Biochemist: The target is an ASCH domain-containing protein from Streptomyces, or possibly one domain of it: MWPRIDGLRTLDLGVPGELRDRLNALVLAGRKRATAGLLEADYRAEGEEPETVGERLVLVGSDGQRVTEVVVESVDVMPLGSVPWDFARAEGEGDADLAEWRAGHIAYWESVGQAVDDGTAIVCVCFALAPPA

The starting design is a 93-residue minibinder: SEREAKVEKQMKGILLHFLEVLKHLNEELYEEYDAAAEEYIELAVESPKAAAEILESILEDLEEEVEKAGLENSRQVRKLIRKIKRVIKENSQ

What does the site look like?

Structural biologist: Much of it is loop. The target offers nonpolar surface at Trp2, Pro3, Val15, Pro16 and Val112, acidic groups including Asp12, Asp42, Glu46 and Asp63, and a positive charge at Arg20. Every structure and outcome here is computed, with no experiment to confirm it. Each binder mutant is compared with the best design so far, the template.

Biochemist: Does Val77Ile, in the binder's fourth helix, leave predicted binding intact?

Structural biologist: The starting design has no reliable placement on the target, so Val77 has no assignable partners. Yes, predicted binding is essentially untouched. Ile77 rests against target Pro16, but the extra carbon brings no evident benefit, and valine stays.

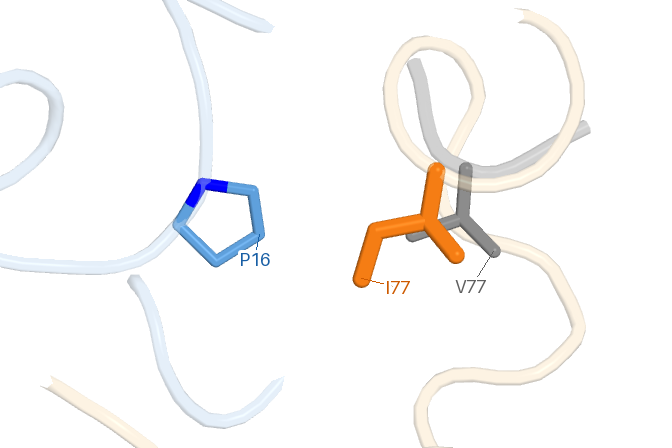
Val77Ile beside target Pro16, with the old side chain gray, the new one orange and target residues blue. Dashes in these pictures mark polar contacts in a single prediction; the description keeps to bonds found in a majority of the models.

Biochemist: Val66, in helix 3, likewise has no assignable partners. Might Val66Ala be expected to bind more poorly?

Structural biologist: No, it is predicted to bind better, and it becomes the template. Ala66 makes no consistent contact with the target, so contacts don't explain the gain. A smaller side chain might alter how the binder's helices settle together.

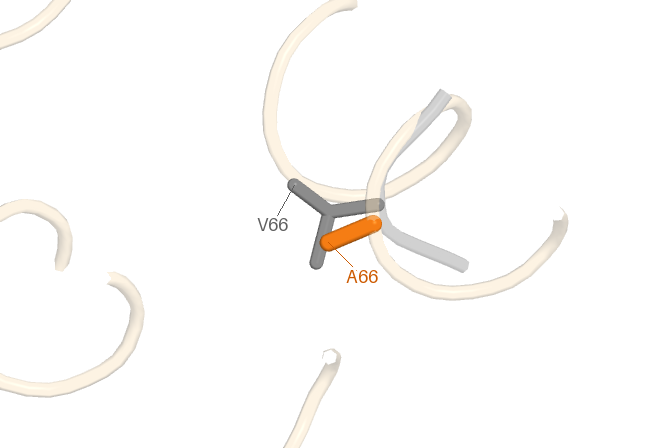
Val66Ala, with no target residue near enough to draw.

Biochemist: Binder Ser74 sits in a loop, without a regular target partner. What does Ser74Asp do to predicted affinity?

Structural biologist: It raises it, and the edit is carried forward. Asp74 forms a salt bridge with target Arg20 and lies against target Pro16. Binder Arg75 and Gln76 gain backbone-mediated hydrogen bonds to target Asp12, while binder Val21 meets target Val15. The bridge plausibly anchors the loop, outweighing repulsion between Asp74 and nearby target Asp12.

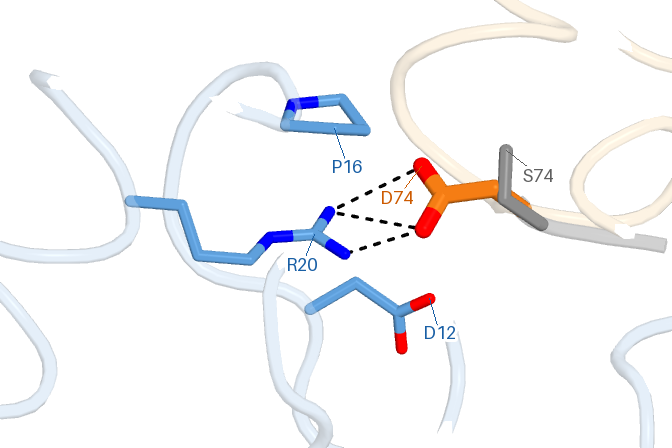
Ser74Asp with target Asp12, Pro16 and Arg20.

Biochemist: Binder Lys79, in helix 4, makes a salt bridge with target Asp42. Predict the consequence of Lys79Arg.

Structural biologist: Probably no change in modelled engagement, so lysine stays. Arginine preserves the bridge, suggesting that either positive group serves. Elsewhere, binder Arg78 reaches target Pro3, while binder Val21 and Gln76 let go of target Val15 and Asp12, respectively.

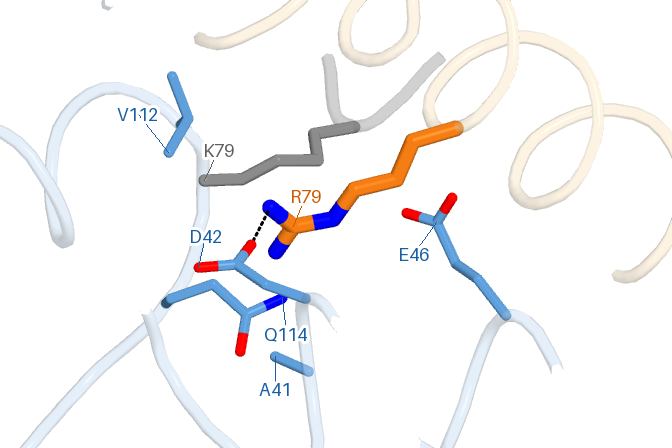
Lys79Arg with target Asp42, Glu46, Val112 and Gln114.

Biochemist: Binder Asp74 pairs with target Arg20, close to target Asp12. Were the binder to carry Asp74Arg, how would it fare?

Structural biologist: Far worse than the template, by prediction, and the complex can no longer be modelled with confidence. Reversing the charge might suit target Asp12, but it presumably turns attraction to Arg20 into repulsion.

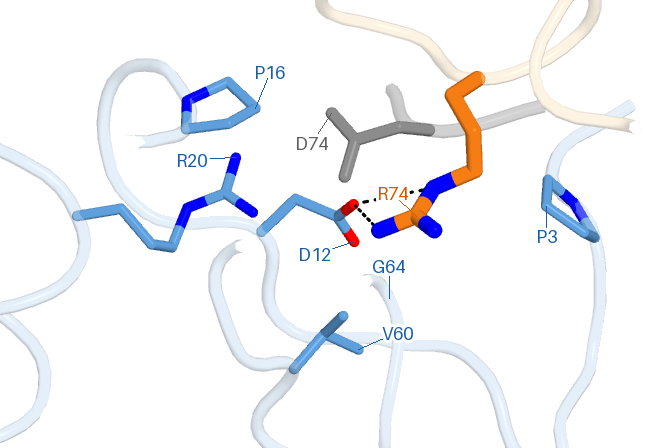
Asp74Arg among target Pro3, Asp12, Pro16 and Arg20.

Biochemist: That aspartate also touches target Pro16. Does Asp74Ile leave predicted binding intact?

Structural biologist: No, it severely impairs predicted binding and leaves the binder's position uncertain. A hydrocarbon side chain could suit a proline ring, but it cannot pair with target Arg20, which is the likely cost.

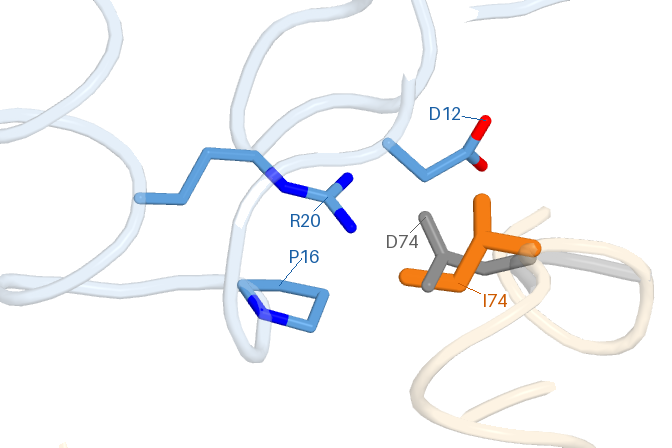
Asp74Ile laid onto the earlier design's pose, with target Asp12, Pro16 and Arg20.

Biochemist: In helix 4, binder Arg75 lies against target Trp2, Pro3 and Asp12, forms a salt bridge with that aspartate, and hydrogen-bonds to the backbone of target Thr10. Might Arg75Asn be expected to bind more poorly?

Structural biologist: No, similar binding is expected, and the template stands. Asn75 still touches target Trp2 and hydrogen-bonds to Thr10 and Asp12, and its backbone keeps a hydrogen bond to Asp12. These neutral interactions may substitute for the charged one.

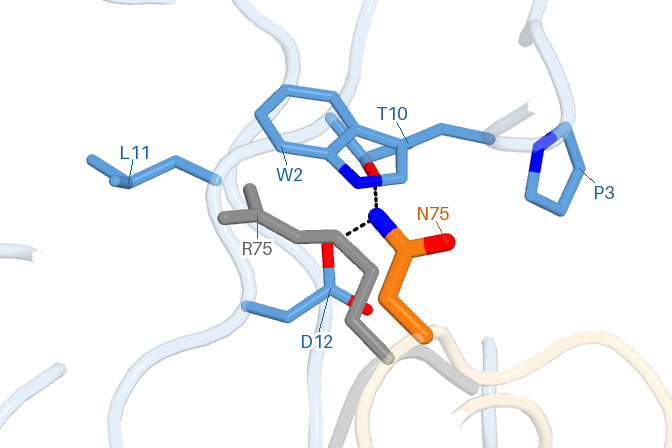
Arg75Asn with target Trp2, Pro3, Thr10 and Asp12.

Biochemist: Back at the binder loop facing target Pro16 and Arg20, what does Asp74Met do to predicted affinity?

Structural biologist: It lowers it sharply, and no dependable arrangement emerges. Methionine is flexible and unbranched, but that adaptability apparently cannot make up for the missing carboxylate.

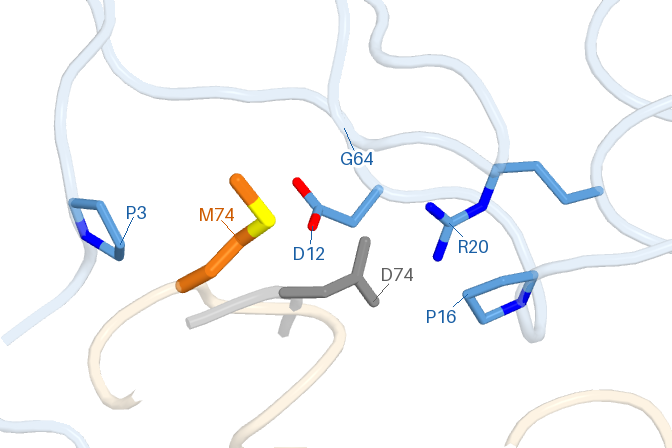
Asp74Met near target Asp12, Pro16, Arg20 and Gly64.

Biochemist: Predict the consequence of Asp74Trp, which replaces the same partner of target Arg20 with an aromatic ring.

Structural biologist: Much weaker engagement is predicted, with no trustworthy contacts to describe. Tryptophan can stack against proline or arginine in general, but here it removes the negative charge and may also crowd the loop.

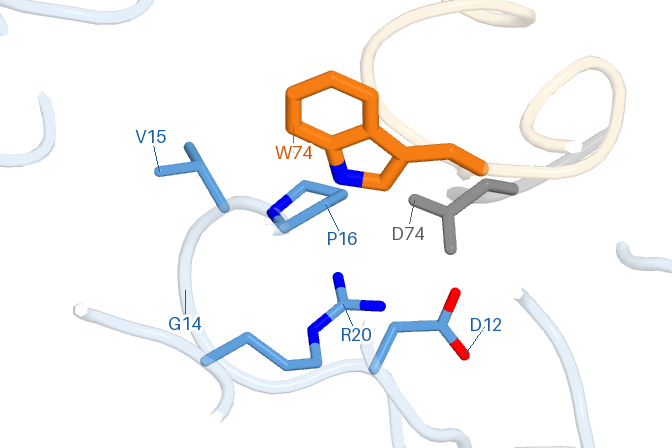
Asp74Trp with target Asp12, Val15, Pro16 and Arg20.

Biochemist: Binder Arg75 has both nonpolar contact with target Trp2 and Pro3 and polar bonds to target Thr10 and Asp12. How would Arg75Met fare?

Structural biologist: Likely on par with the template, so it isn't adopted. Met75 lies against target Trp2, Pro3 and Asp12 and retains the backbone hydrogen bond to Asp12, without the salt bridge or the Thr10 bond. Together with the asparagine mutant, this suggests that charge is dispensable here.

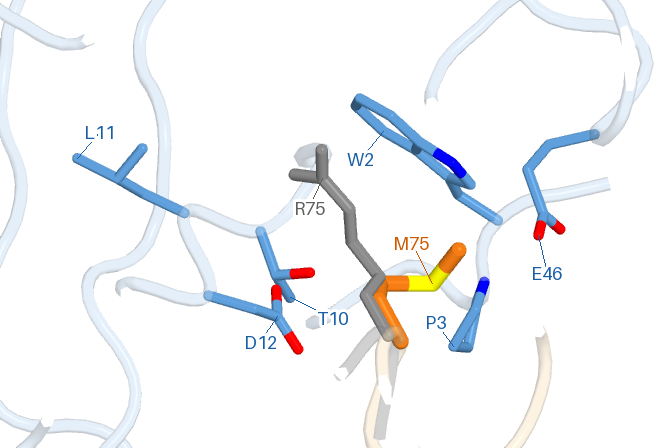
Arg75Met beside target Trp2, Pro3, Thr10 and Asp12.

Biochemist: Asp74Asn puts an amide where the binder's carboxylate meets target Arg20. Does it leave predicted binding intact?

Structural biologist: No, predicted binding suffers greatly, and the docking becomes uncertain. This comparison is especially informative, because asparagine has nearly the same size and shape as aspartate and can still hydrogen-bond. The negative charge itself therefore seems to be what matters.

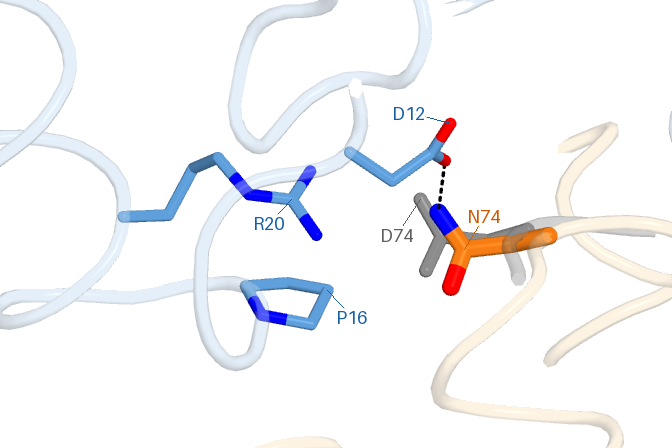
Asp74Asn with target Asp12, Pro16 and Arg20.

Biochemist: Leu71, in the binder's loop, contacts target Pro16 and Asp63. Might Leu71Ile be expected to bind more poorly?

Structural biologist: No, predicted binding is similar, and leucine stays. Isoleucine reaches the same target residues, so this spot appears to tolerate a differently branched nonpolar side chain.

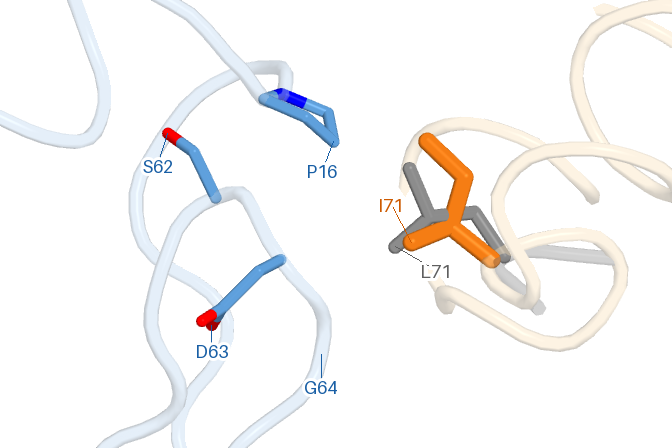
Leu71Ile with target Pro16, Ser62, Asp63 and Gly64.

Biochemist: Binder Arg82, in helix 4, forms a salt bridge with target Glu46. What does Arg82Asp do to predicted affinity?

Structural biologist: Nothing meaningful. Computed affinity holds steady, and the template is unchanged. Asp82 has no persistent target partner, so the original bridge seems to contribute little. Salt bridges that look alike in a structure can differ greatly in value.

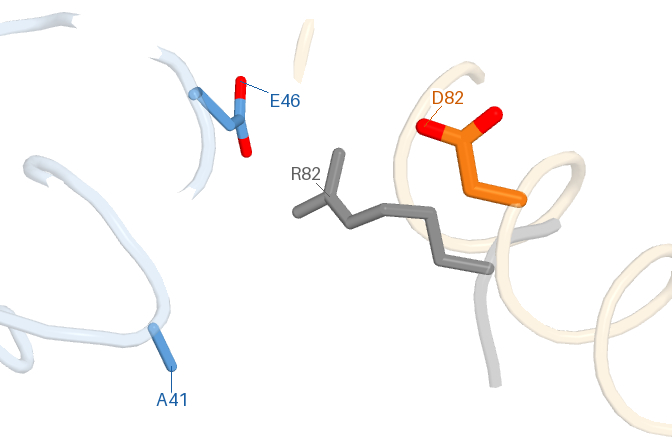
Arg82Asp with target Ala41 and Glu46.

Biochemist: Predict the consequence of Leu71Lys, where the binder's leucine rests on target Pro16 and Asp63.

Structural biologist: Much weaker engagement is expected, and the model settles on no convincing complex. Although lysine could in principle pair with target Asp63, the tolerance for isoleucine suggests that this position needs nonpolar character. Shielding a charge from water beside the proline may be costly.

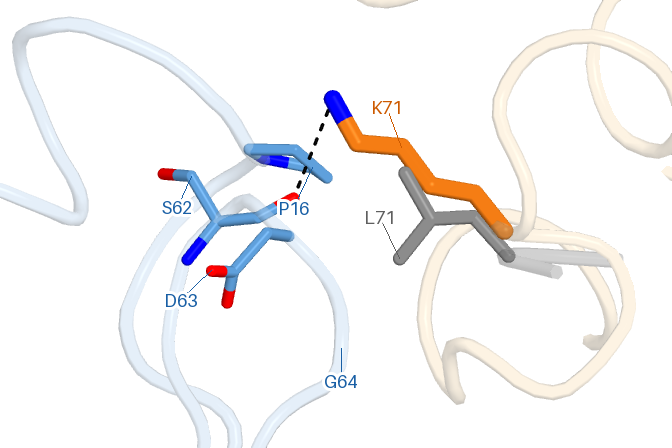
Leu71Lys beside target Pro16, Ser62, Asp63 and Gly64.

Biochemist: Were the binder to carry Asp74His, replacing the aspartate that bridges to target Arg20, how would it fare?

Structural biologist: Likely far worse than the template, with a placement too doubtful to interpret. Histidine is polar but mostly neutral, so it probably shares asparagine's inability to complement the arginine's charge.

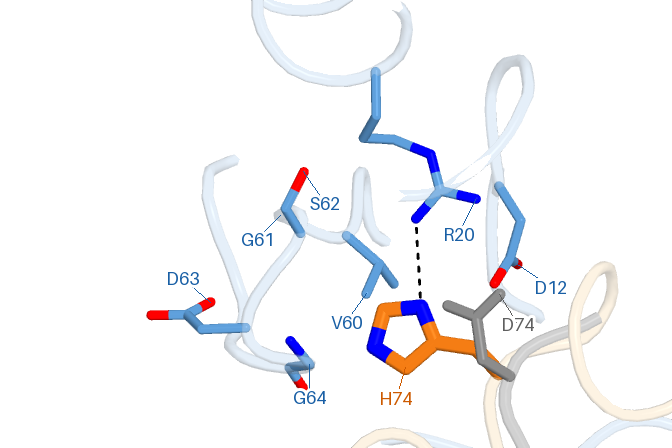
Asp74His with target Asp12, Arg20, Ser62 and Asp63.

Biochemist: Binder Lys83, in helix 4, only grazes target Val112 and Gly113. Does Lys83Phe leave predicted binding intact?

Structural biologist: Yes, and it greatly improves predicted binding, making this mutant the template. Phe83 settles against both residues, and binder Lys79 gains contact with target Val112 and Gln114. The ring probably covers the valine and the accessible glycine backbone better than a flexible, charged chain can.

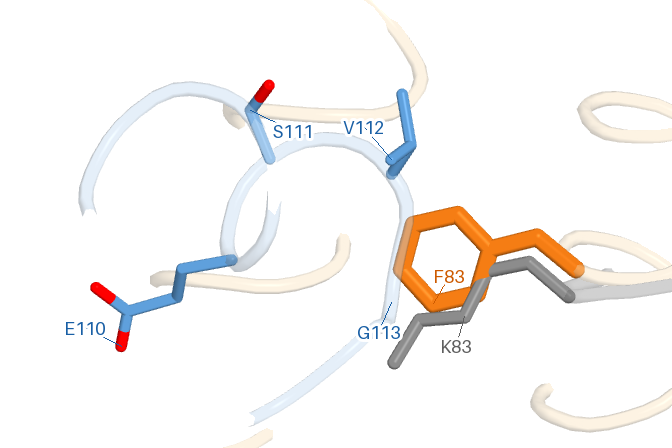
Lys83Phe with target Glu110, Ser111, Val112 and Gly113.

Biochemist: In this template, binder Asp74 still meets target Pro16 and Arg20. Might Asp74Val be expected to bind more poorly?

Structural biologist: Yes, poorer binding is expected, so aspartate stays. Val74 keeps contact with target Pro16, but the salt bridge disappears, as does the backbone hydrogen bond from binder Arg75 to target Asp12. Lost charge again fits. Binder Phe83 may help preserve the docking, though both template and substitution differ from the earlier cases.

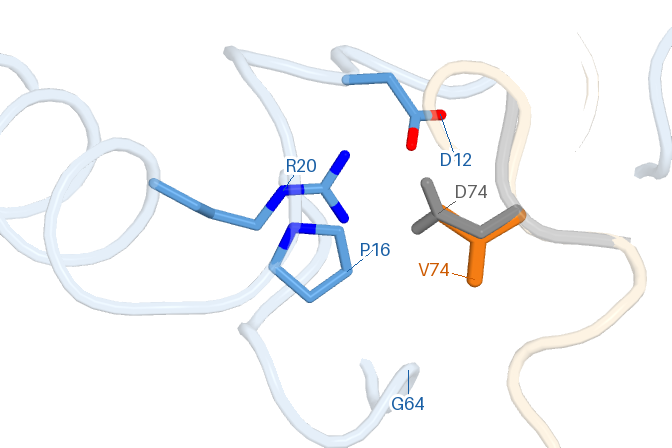
Asp74Val with target Asp12, Pro16, Arg20 and Gly64.

Biochemist: Binder Gln76, in helix 4, hydrogen-bonds to target Tyr108 and the backbone of target Asp12. What does Gln76Leu do to predicted affinity?

Structural biologist: Nothing appreciable, and glutamine is retained. Leucine fits against target Asp12, Gly14 and Val15, as glutamine does, but cannot make those hydrogen bonds. Binder Arg75 also loses its backbone bond to target Asp12, and binder Arg78 its bridge to target Glu46. Nonpolar contact may compensate.

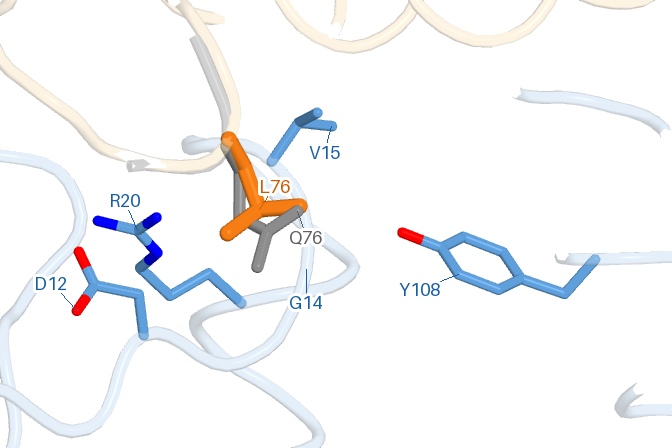
Gln76Leu with target Asp12, Gly14, Val15 and Tyr108.

Biochemist: Binder Val21, in helix 1, touches target Val15. Predict the consequence of Val21Arg.

Structural biologist: Much weaker engagement is predicted, so the edit is dropped. Arg21 still reaches target Val15, but binder Gln76 loses contact with that valine, and binder Asp74 with target Pro16. A long, charged side chain probably disturbs the fit around this nonpolar loop.

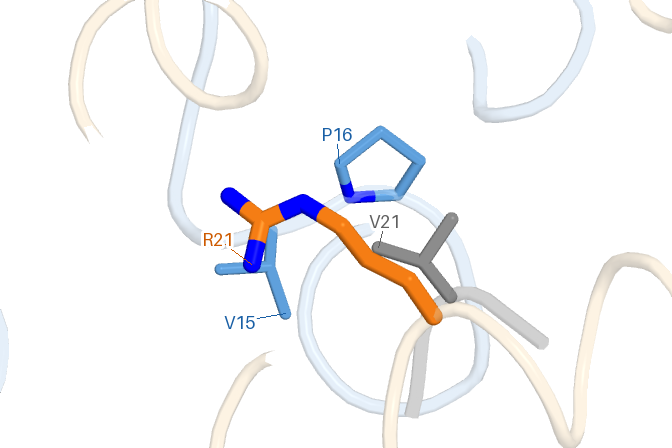
Val21Arg with target Val15 and Pro16.

Biochemist: Which design comes out best overall?

Structural biologist: The one carrying Val66Ala, Ser74Asp and Lys83Phe. It has a confidently modelled interface and is predicted to bind far better than the start: SEREAKVEKQMKGILLHFLEVLKHLNEELYEEYDAAAEEYIELAVESPKAAAEILESILEDLEEEAEKAGLENDRQVRKLIRFIKRVIKENSQ

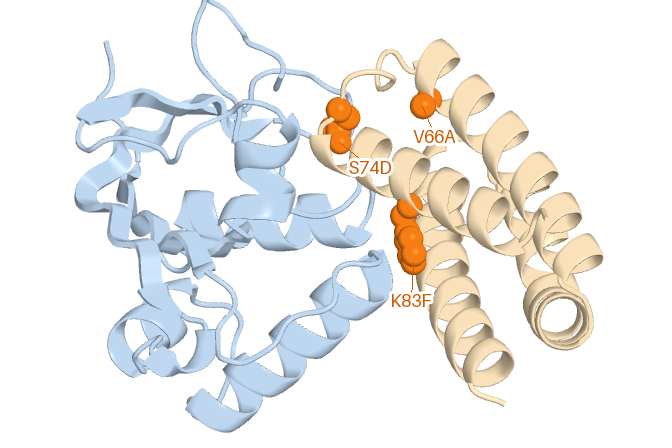
The whole final complex, with the target pale blue, the binder pale orange and side chains that differ from the start as orange spheres.

Biochemist: So what does this target want from a binder?

Structural biologist: The predictions favor aspartate at binder position 74, facing target Arg20, and phenylalanine at 83, covering target Val112 and Gly113. They also favor nonpolar side chains around target Val15 and Pro16, with valine at binder position 21 and leucine or isoleucine at 71. Alanine is preferred to valine at 66, apparently for an indirect reason.

Helix 4 supplies much of the remaining interface, yet binder positions 75, 76, 77, 79 and 82 tolerate the substitutions described, even where a salt bridge or hydrogen bond goes. In helix 1, binder His17, Glu20 and His24 also contact the target, though no mutant tests their worth. The predictions argue against giving up the negative charge at 74, even for a similarly shaped amide, and against long, positive side chains at 21 or 71.